The target was the toxin HigB-1 from Pseudomonadota, part of a bacterial toxin–antitoxin system. The site addressed by the 89-residue minibinder was a largely nonpolar surface of helices and adjoining loops.

Target sequence: MAIQSFSCPDTEELFTTGKNARFANIRDVAIRKLTQLDAAPTVVFMKMPPGNDLKFYDGAWHVRIKQQWRLIFKWGDAGPYDVRIDDPH

Starting binder sequence: MEEIIKELNKENPDYEKAIKMFFKLQGYEIKVDLKSKEDKRDFLKLALFMYMMKEGIKYSKEQAKEGLKLYYKFENTGLYKELVKILNQ

Backbone model:
């Protein structure tokens, strides 16, 4: 189901343009995970591959991108929303 | 992976052999504890789909829907737990 909204302008720029200075070092993996999320039929789809390490905490879903970086999102009736990439440390 | 694709292109594929090849490529010997040819084929499809996802190989909407179905079929099996281990390396 398509991504409904972003809660992070940098994440939206990365997804829509393919580039963003903040995420340059994780760009290709981050785009791959965002693309997977945009196409996901349900949130359970994000359990594959297992390296995604899908977890729910602090009111949101978290998917591992690389190192400390996480794809963070909520899941509603229309699909994923409030999507952002962050280092939650 | 070429050897697995060659087996799958036969008129009567040996899906157990293909599963063993898949695990052996990751350095593991495995016992395939599945009864039917259909279950072996389905498990191999899941393994290949998760490999595609891990490697960043593009997949269709139909493959994504099939992959999610197969995830639910096998998620609680011992063989799936072994698949998770080799894909998390």
């Amino acid at each position: 189901m398509a991504i409904q909204s972003f809660s992070c302008p940098d994440t939206e720029e990365l997804f829509t343009t393919g580039k963003n200075a903040r995420f340059a070092n994780i760009r290709d993996v981050a785009i791959r995970k965002l693309t997977q999320l945009d196409a996901a039929p349900t949130v359970v789809f994000m359990k594959m591959p297992p390296g995604n390490d899908l977890k729910f905490y602090d009111g949101a879903w978290h998917v591992r991108i690389k190192q400390q970086w996480r794809l963070i999102f909520k899941w509603g009736d229309a699909g994923p929303y409030d999507v952002r990439i962050d280092d939650p440390h | 992976m070429e050897e697995i694709i060659k087996e799958l292109n036969k008129e009567n594929p040996d899906y157990e052999k293909a599963i063993k090849m898949f695990f052996k490529l990751q350095g593991y010997e495995i016992k395939v504890d599945l009864k039917s040819k259909e279950d072996k084929r389905d498990f191999l499809k899941l393994a290949l789909f998760m490999y595609m996802m891990k490697e960043g190989i593009k997949y269709s909407k139909e493959q994504a829907k099939e992959g999610l179905k197969l995830y639910y079929k096998f998620e609680n099996t011992g063989l799936y737990k072994e698949l998770v281990k080799i894909l998390n390396q």

All structures were computed, and each mutation's effect was judged from the modelled interface, not measured. Every mutant was compared with the parent sequence, the best binder up to that point. Residues belong to the binder unless assigned to the target.

Initially, Phe49, Met50, Met53 and Lys54 in helix 3 lay against the target's Gln36, Phe45, Met48, Pro49 and Pro50. Loop residue Tyr59 and helix 4 (Ala64, Leu68, Tyr71, Tyr72) covered target Pro41, Val44, Phe45, Lys47 and Met48, while Val84, Leu87 and Asn88 gathered around target Pro50.

Lys54Ser+Tyr71His+Tyr72Phe+Asn88His decreased predicted affinity. Ser54 no longer rested on target Pro49, and His71 kept target Met48 but lost Val44 and Lys47. Phe72 still met target Val44, whereas His88 gave up both Pro50 and a hydrogen bond to the Gly51 backbone of the target. Lys65 gained target Pro41, but Met50 and Met53 lost contacts, so thinner packing overall was the likely cause.

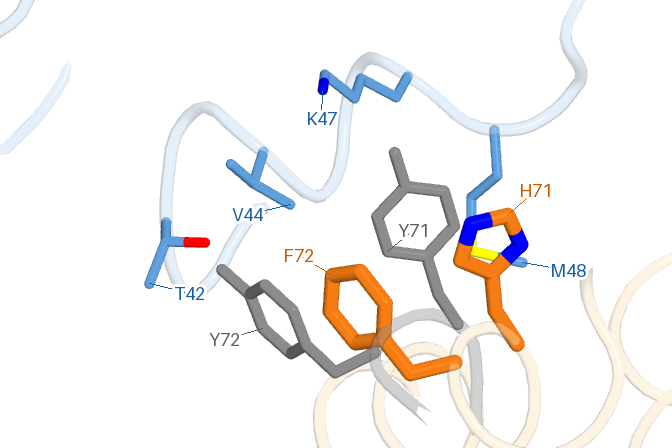
Tyr71His and Tyr72Phe near target Val44, Lys47 and Met48, with old side chains gray, new ones orange and target residues blue. Here and below, any dashes link polar atoms that lie close in one sampled model; the discussion ignores those that don't recur across predictions.

Gly67Leu+Leu68Phe was predicted to be severely damaging, and the binder could not be placed reliably. In helix 4, Gly67 had only grazed target Met48, while Leu68 had nestled among target Pro41, Val44 and Phe45. Enlarging both neighbors may have overfilled a closely fitted region.

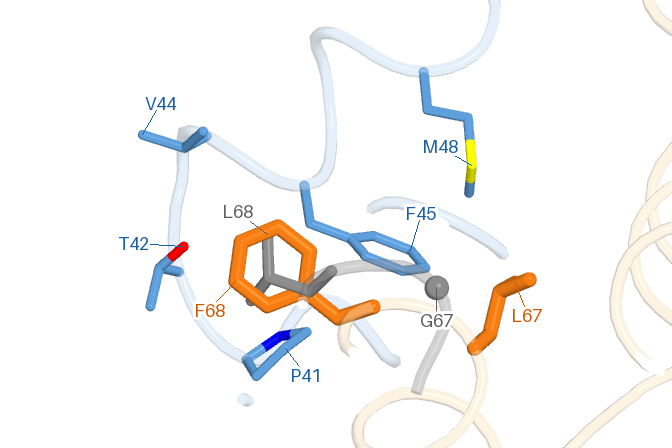
Leu68Phe and Gly67Leu beside target Pro41, Val44, Phe45 and Met48.

With Lys54Asn+Tyr72Leu, predicted affinity increased, and this mutant became the parent sequence. Asn54 preserved the contact with target Pro49 using a shorter, neutral side chain, while Leu72 made only marginal contact with target Val44, against which tyrosine had packed. The contacts did not explain the gain, although removing a positive charge near target Arg32 may have helped.

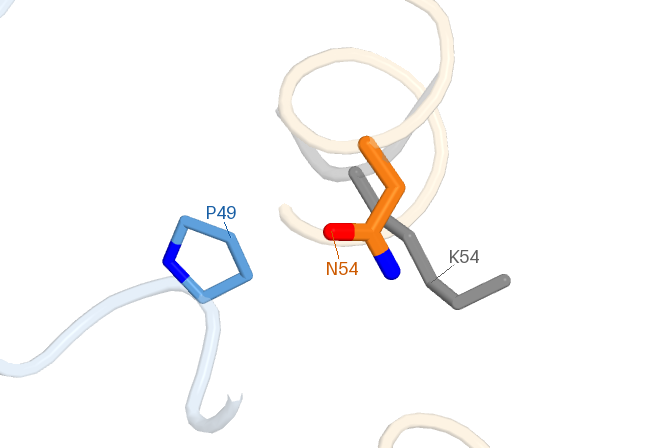
Lys54Asn next to target Pro49.

Met50Tyr+Gly56Tyr+Leu68Phe+Val84Ile caused a large decrease in predicted affinity and left no dependable model of the complex. Met50 had spanned target Met48 and Pro50, Val84 had also met Pro50, and loop residue Gly56 had skimmed target Arg32. Every mutation added bulk, including phenylalanine again at 68, so crowding was plausible but could not be traced to one position.

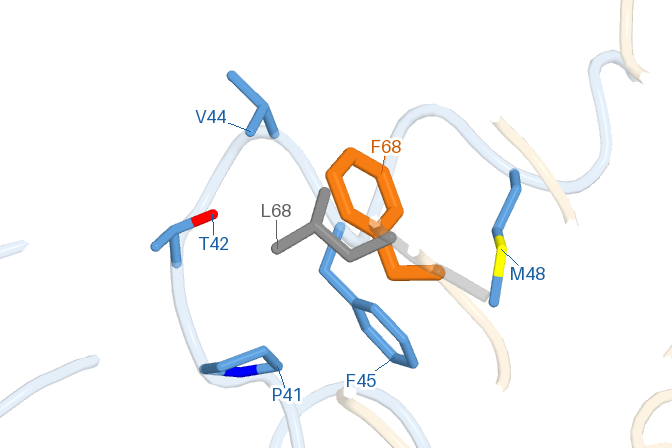
Leu68Phe among target Pro41, Val44, Phe45 and Met48.

Phe49Ile+Tyr59Phe+Ala64Glu+Leu72Val was predicted to be highly damaging, with the binding mode left unresolved. Phe49, Tyr59 and Ala64 had all bordered target Phe45, whereas Leu72 was peripheral. Removing an aromatic ring from this cluster and introducing a carboxylate, which is costly to bury, probably suited the nonpolar surface poorly.

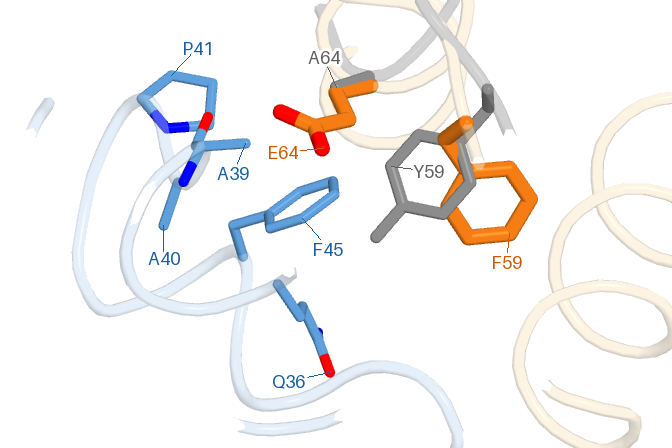
Ala64Glu and Tyr59Phe, overlaid on the parent's pose, near target Pro41 and Phe45.

Predicted affinity fell sharply for Phe49Trp+Asn88Ile. Trp49 still contacted target Phe45 and Met48, and Ile88, just beyond helix 5, still contacted target Pro50, but the hydrogen bond to the backbone of target Gly51 disappeared. Isoleucine's side chain cannot form that bond, and the larger indole may have fitted less well; the two effects were not separated.

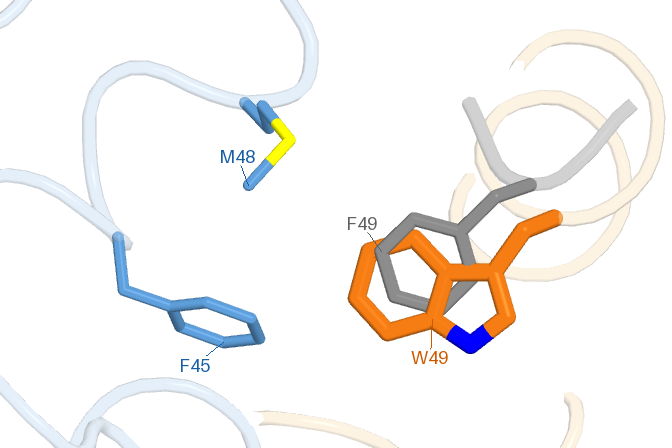
Phe49Trp against target Phe45 and Met48.

Phe49Trp+Ala64Asn+Gly67Gln+Tyr71Gln also greatly decreased predicted affinity, and no trustworthy placement emerged. Besides repeating the tryptophan, it put polar amides along the face of helix 4 that had met target Phe45 and Met48. It also removed the Tyr71 ring from target Val44, Lys47 and Met48, presumably sacrificing nonpolar coverage.

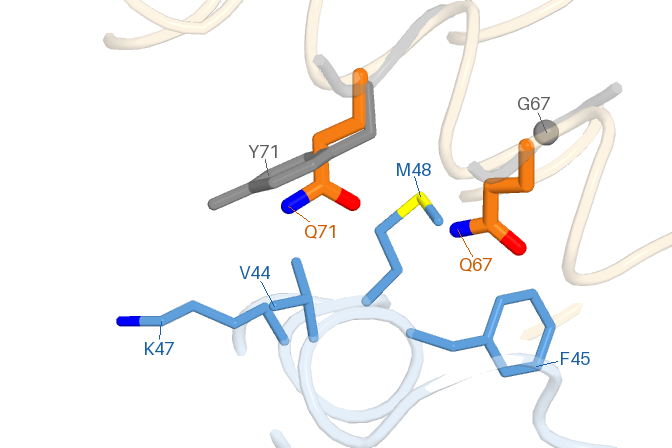
Tyr71Gln and Gly67Gln, overlaid on the parent's pose, near target Val44, Phe45, Lys47 and Met48.

Glu55Val+Tyr80His was predicted to be damaging. Glu55 in helix 3 had lightly brushed target Arg32, and Tyr80 in helix 5 target Met48; neither replacement kept a consistent contact. Phe49, Met50 and Met53 also lost target Met48, Pro50 and Pro49, respectively. These marginal positions may therefore have supported the seating of helix 3, perhaps partly through attraction between glutamate and arginine.

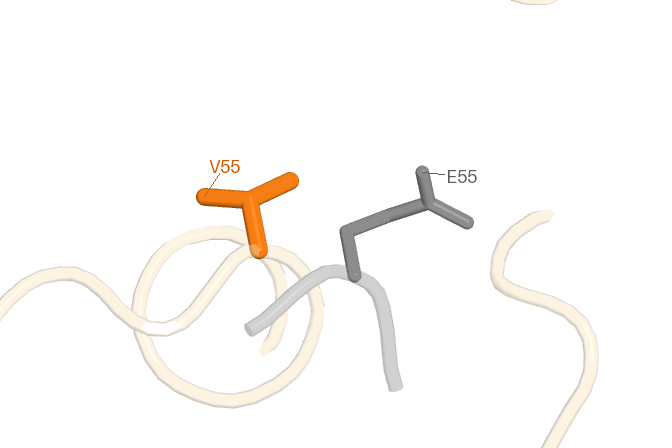
Glu55Val, with no target residue close enough to be drawn.

For Ala64Asn+Tyr71Asp, the decrease in predicted affinity was large and the binder's position became uncertain. Both helix 4 residues had covered nonpolar surface, Ala64 at target Phe45 and Tyr71 at target Val44, Lys47 and Met48. Any attraction between aspartate and that lysine apparently failed to offset the more polar face.

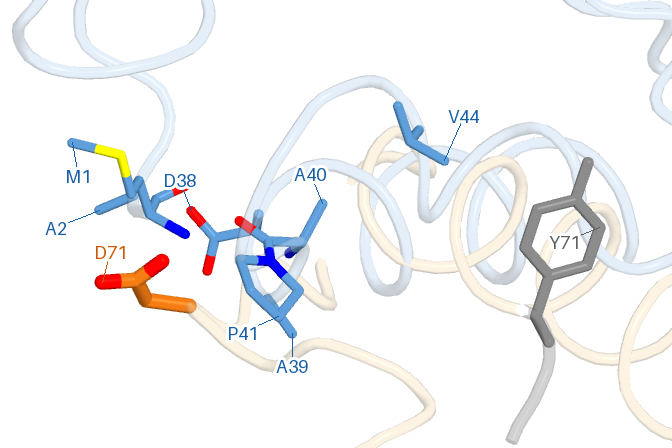
Tyr71Asp, overlaid on the parent's pose, with target Asp38, Pro41 and Val44 among the residues drawn.

Asn54Ser+Val84Gln lowered predicted affinity. Gln84 remained against target Pro50, but Ser54 left target Pro49 and made only glancing contact with target Arg32. Phe49, Met50 and Met53 each lost packing as well. Both Ser54 mutants thus lost the Pro49 contact, suggesting that serine was too short, although it was never tested alone.

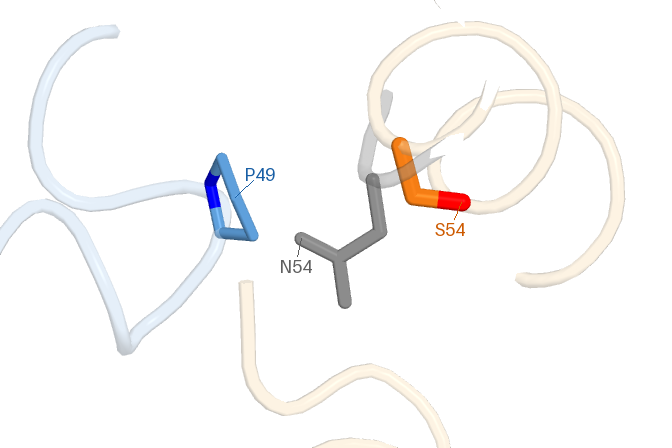
Asn54Ser beside target Pro49.

Met53Tyr+Glu55Leu+Ala64Gly+Tyr71Leu was predicted to be very damaging and yielded no credible arrangement of the complex. The flexible Met53 had reached target Gln36, Phe45, Met48 and Pro49, a fit that a rigid ring might not reproduce. The mutant also lacked the Glu55 charge, the Ala64 methyl group and the Tyr71 ring, any of which could have contributed.

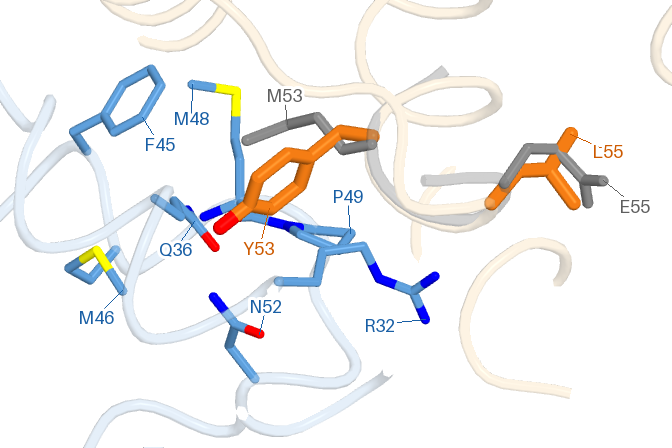
Met53Tyr and Glu55Leu, overlaid on the parent's pose, near target Arg32, Gln36, Phe45, Met48 and Pro49.

Ala64Val+Tyr71Phe decreased predicted affinity steeply, leaving the binder without a well-defined position. Both mutations were conservative, adding a little bulk beside target Phe45 and removing a hydroxyl from the ring near target Val44, Lys47 and Met48. The parent's contacts offered no clear explanation, but keeping these positions nonpolar was evidently not sufficient.

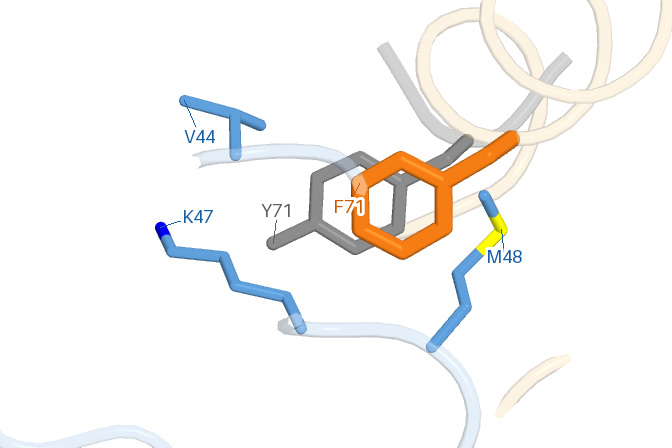
Tyr71Phe near target Val44, Lys47 and Met48.

A large drop in predicted affinity followed Met53Phe+Tyr59Ser, and the binder settled in a different position. Phe53 gained target Ala39 and Ala40 but lost target Met48, while Ser59 abandoned target Phe45. Asn54 formed a hydrogen bond with target Gln36, and Lys58 a salt bridge with target Asp38. These polar gains apparently did not compensate for the packing that Phe49, Met50 and Asn54 lost along target Met48 to Pro50.

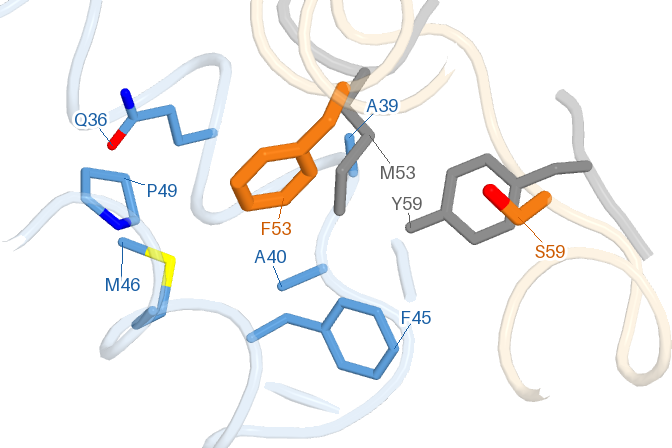
Met53Phe and Tyr59Ser, with the parent overlaid on the new pose, near target Gln36, Ala39, Ala40, Phe45 and Pro49.

Asn9Gln+Ala64Ile+Leu72Tyr+Leu87Asn was predicted to be advantageous and replaced the parent sequence. Ile64 reached target Pro41 as well as Phe45, and the restored Tyr72 lay firmly against target Val44. Asn87 kept target Pro50, Gln9 in helix 1 stayed outside the interface, and the contact with target Met48 passed from Phe49 to Leu68. Fuller packing by helix 4 was a plausible cause. However, the earlier Val64 mutant showed that added nonpolar bulk did not guarantee a gain; it differed in side-chain shape and also lacked Tyr71.

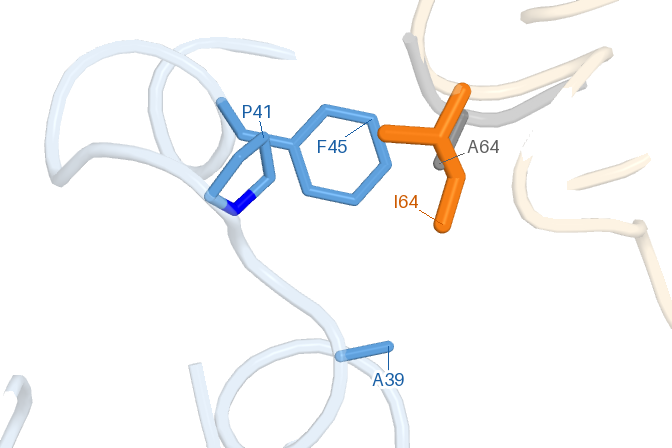
Ala64Ile beside target Ala39, Pro41 and Phe45.

Leu68Ile+Tyr80Ser strongly decreased predicted affinity, and the complex could not be modelled with certainty. Leu68 had contacted target Pro41, Val44, Phe45 and Met48, while Tyr80 had lain at the fringe of target Met48 and Pro50. Isoleucine matches leucine in size but branches nearer the backbone, so shape may have mattered here, as may the space left by the Tyr80 ring.

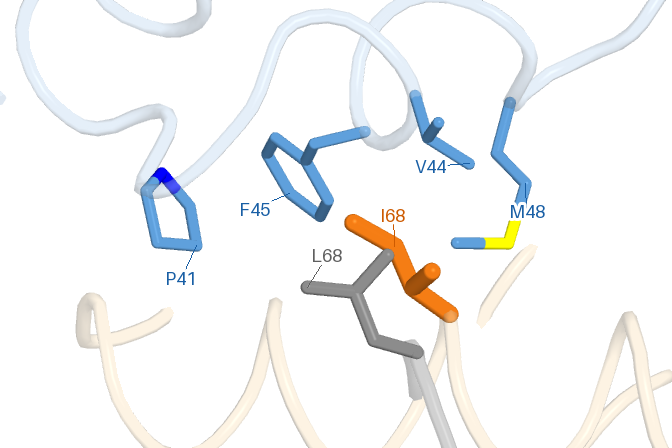
Leu68Ile, overlaid on the parent's pose, among target Pro41, Val44, Phe45 and Met48.

Lys65Glu+Leu79Ala increased predicted affinity and was carried forward as the parent sequence. Neither original residue had maintained contact with the target. Glu65 in helix 4 now just reached target Pro41, and Ala79 in helix 5 remained clear of the interface. The Asn54 backbone gained a hydrogen bond to target Arg32, while Leu68 lost target Met48. The benefit was possibly indirect, through a small adjustment in how the helices sat.

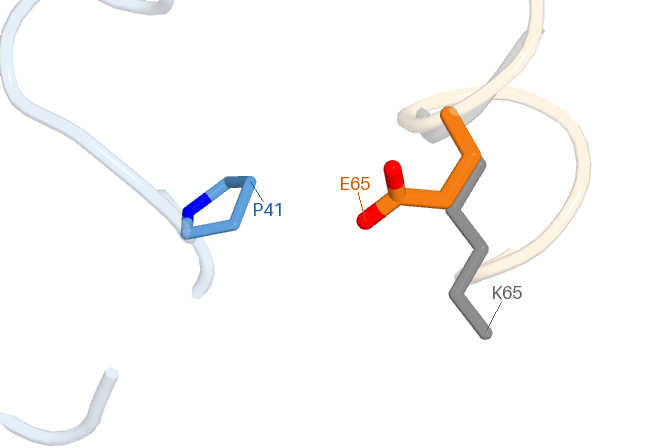
Lys65Glu near target Pro41.

Tyr59Val+Ile64Trp was predicted to be severely damaging, with no convincing binding mode. Tyr59 had flanked target Phe45, and Ile64 had fitted against target Pro41 and Phe45. Valine probably covered too little of the phenyl ring, tryptophan may have been too large for the space, or both.

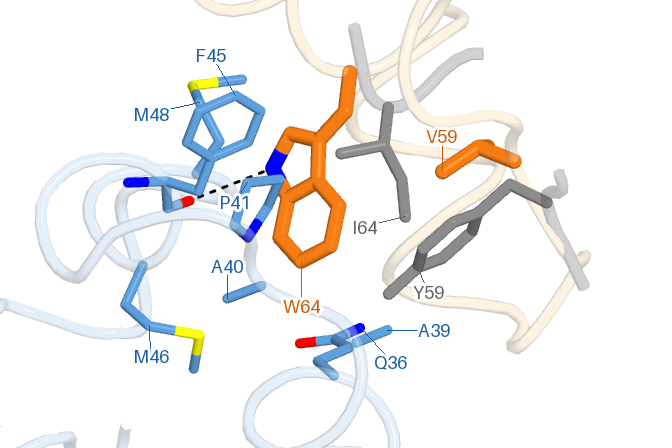
Ile64Trp and Tyr59Val near target Ala39, Pro41 and Phe45.

The best design overall carried Asn9Gln+Lys54Asn+Ala64Ile+Lys65Glu+Leu79Ala+Leu87Asn, with position 72 back at tyrosine. Its predicted affinity was far greater than that of the starting binder, and its interface was modelled with confidence.

Final binder sequence: MEEIIKELQKENPDYEKAIKMFFKLQGYEIKVDLKSKEDKRDFLKLALFMYMMNEGIKYSKEQIEEGLKLYYKFENTGAYKELVKINNQ

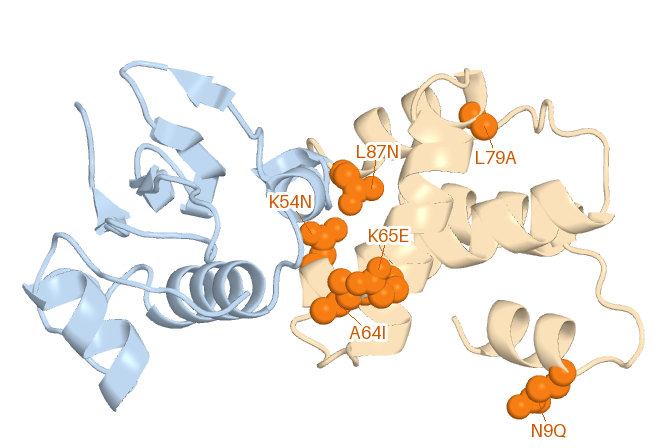
The final complex, with the target pale blue, the binder pale orange and side chains that differ from the start as orange spheres.

The predictions favored closely fitted nonpolar coverage of the target from Pro41 to Pro50. Target Phe45 was enclosed by aromatic Phe49 and Tyr59, flexible Met53, and aliphatic Ile64 and Leu68, the latter pair also covering target Pro41. Tyr71 lay over target Val44, Lys47 and Met48, with Tyr72 adding to the cover of Val44. Met50 and Met53 tracked target Met48 and Pro49, and Met50, Val84 and Asn87 surrounded target Pro50. Polar residues were accommodated at the rim, including Glu65, Asn87 and Asn54, which reached target Pro49 and bonded to target Arg32 through its backbone.

Because mutations were always combined, preferences at single positions remained inferences. On that basis, the predictions favored keeping Phe49, Met53, Tyr59, Leu68, Tyr71 and Tyr80, since every mutant that replaced one fared worse, even when the exchange was conservative. They argued against serine at 54, polar or charged side chains at 64, larger rings at 49, 53, 64 or 68, and trading central nonpolar packing for polar contacts at the edge.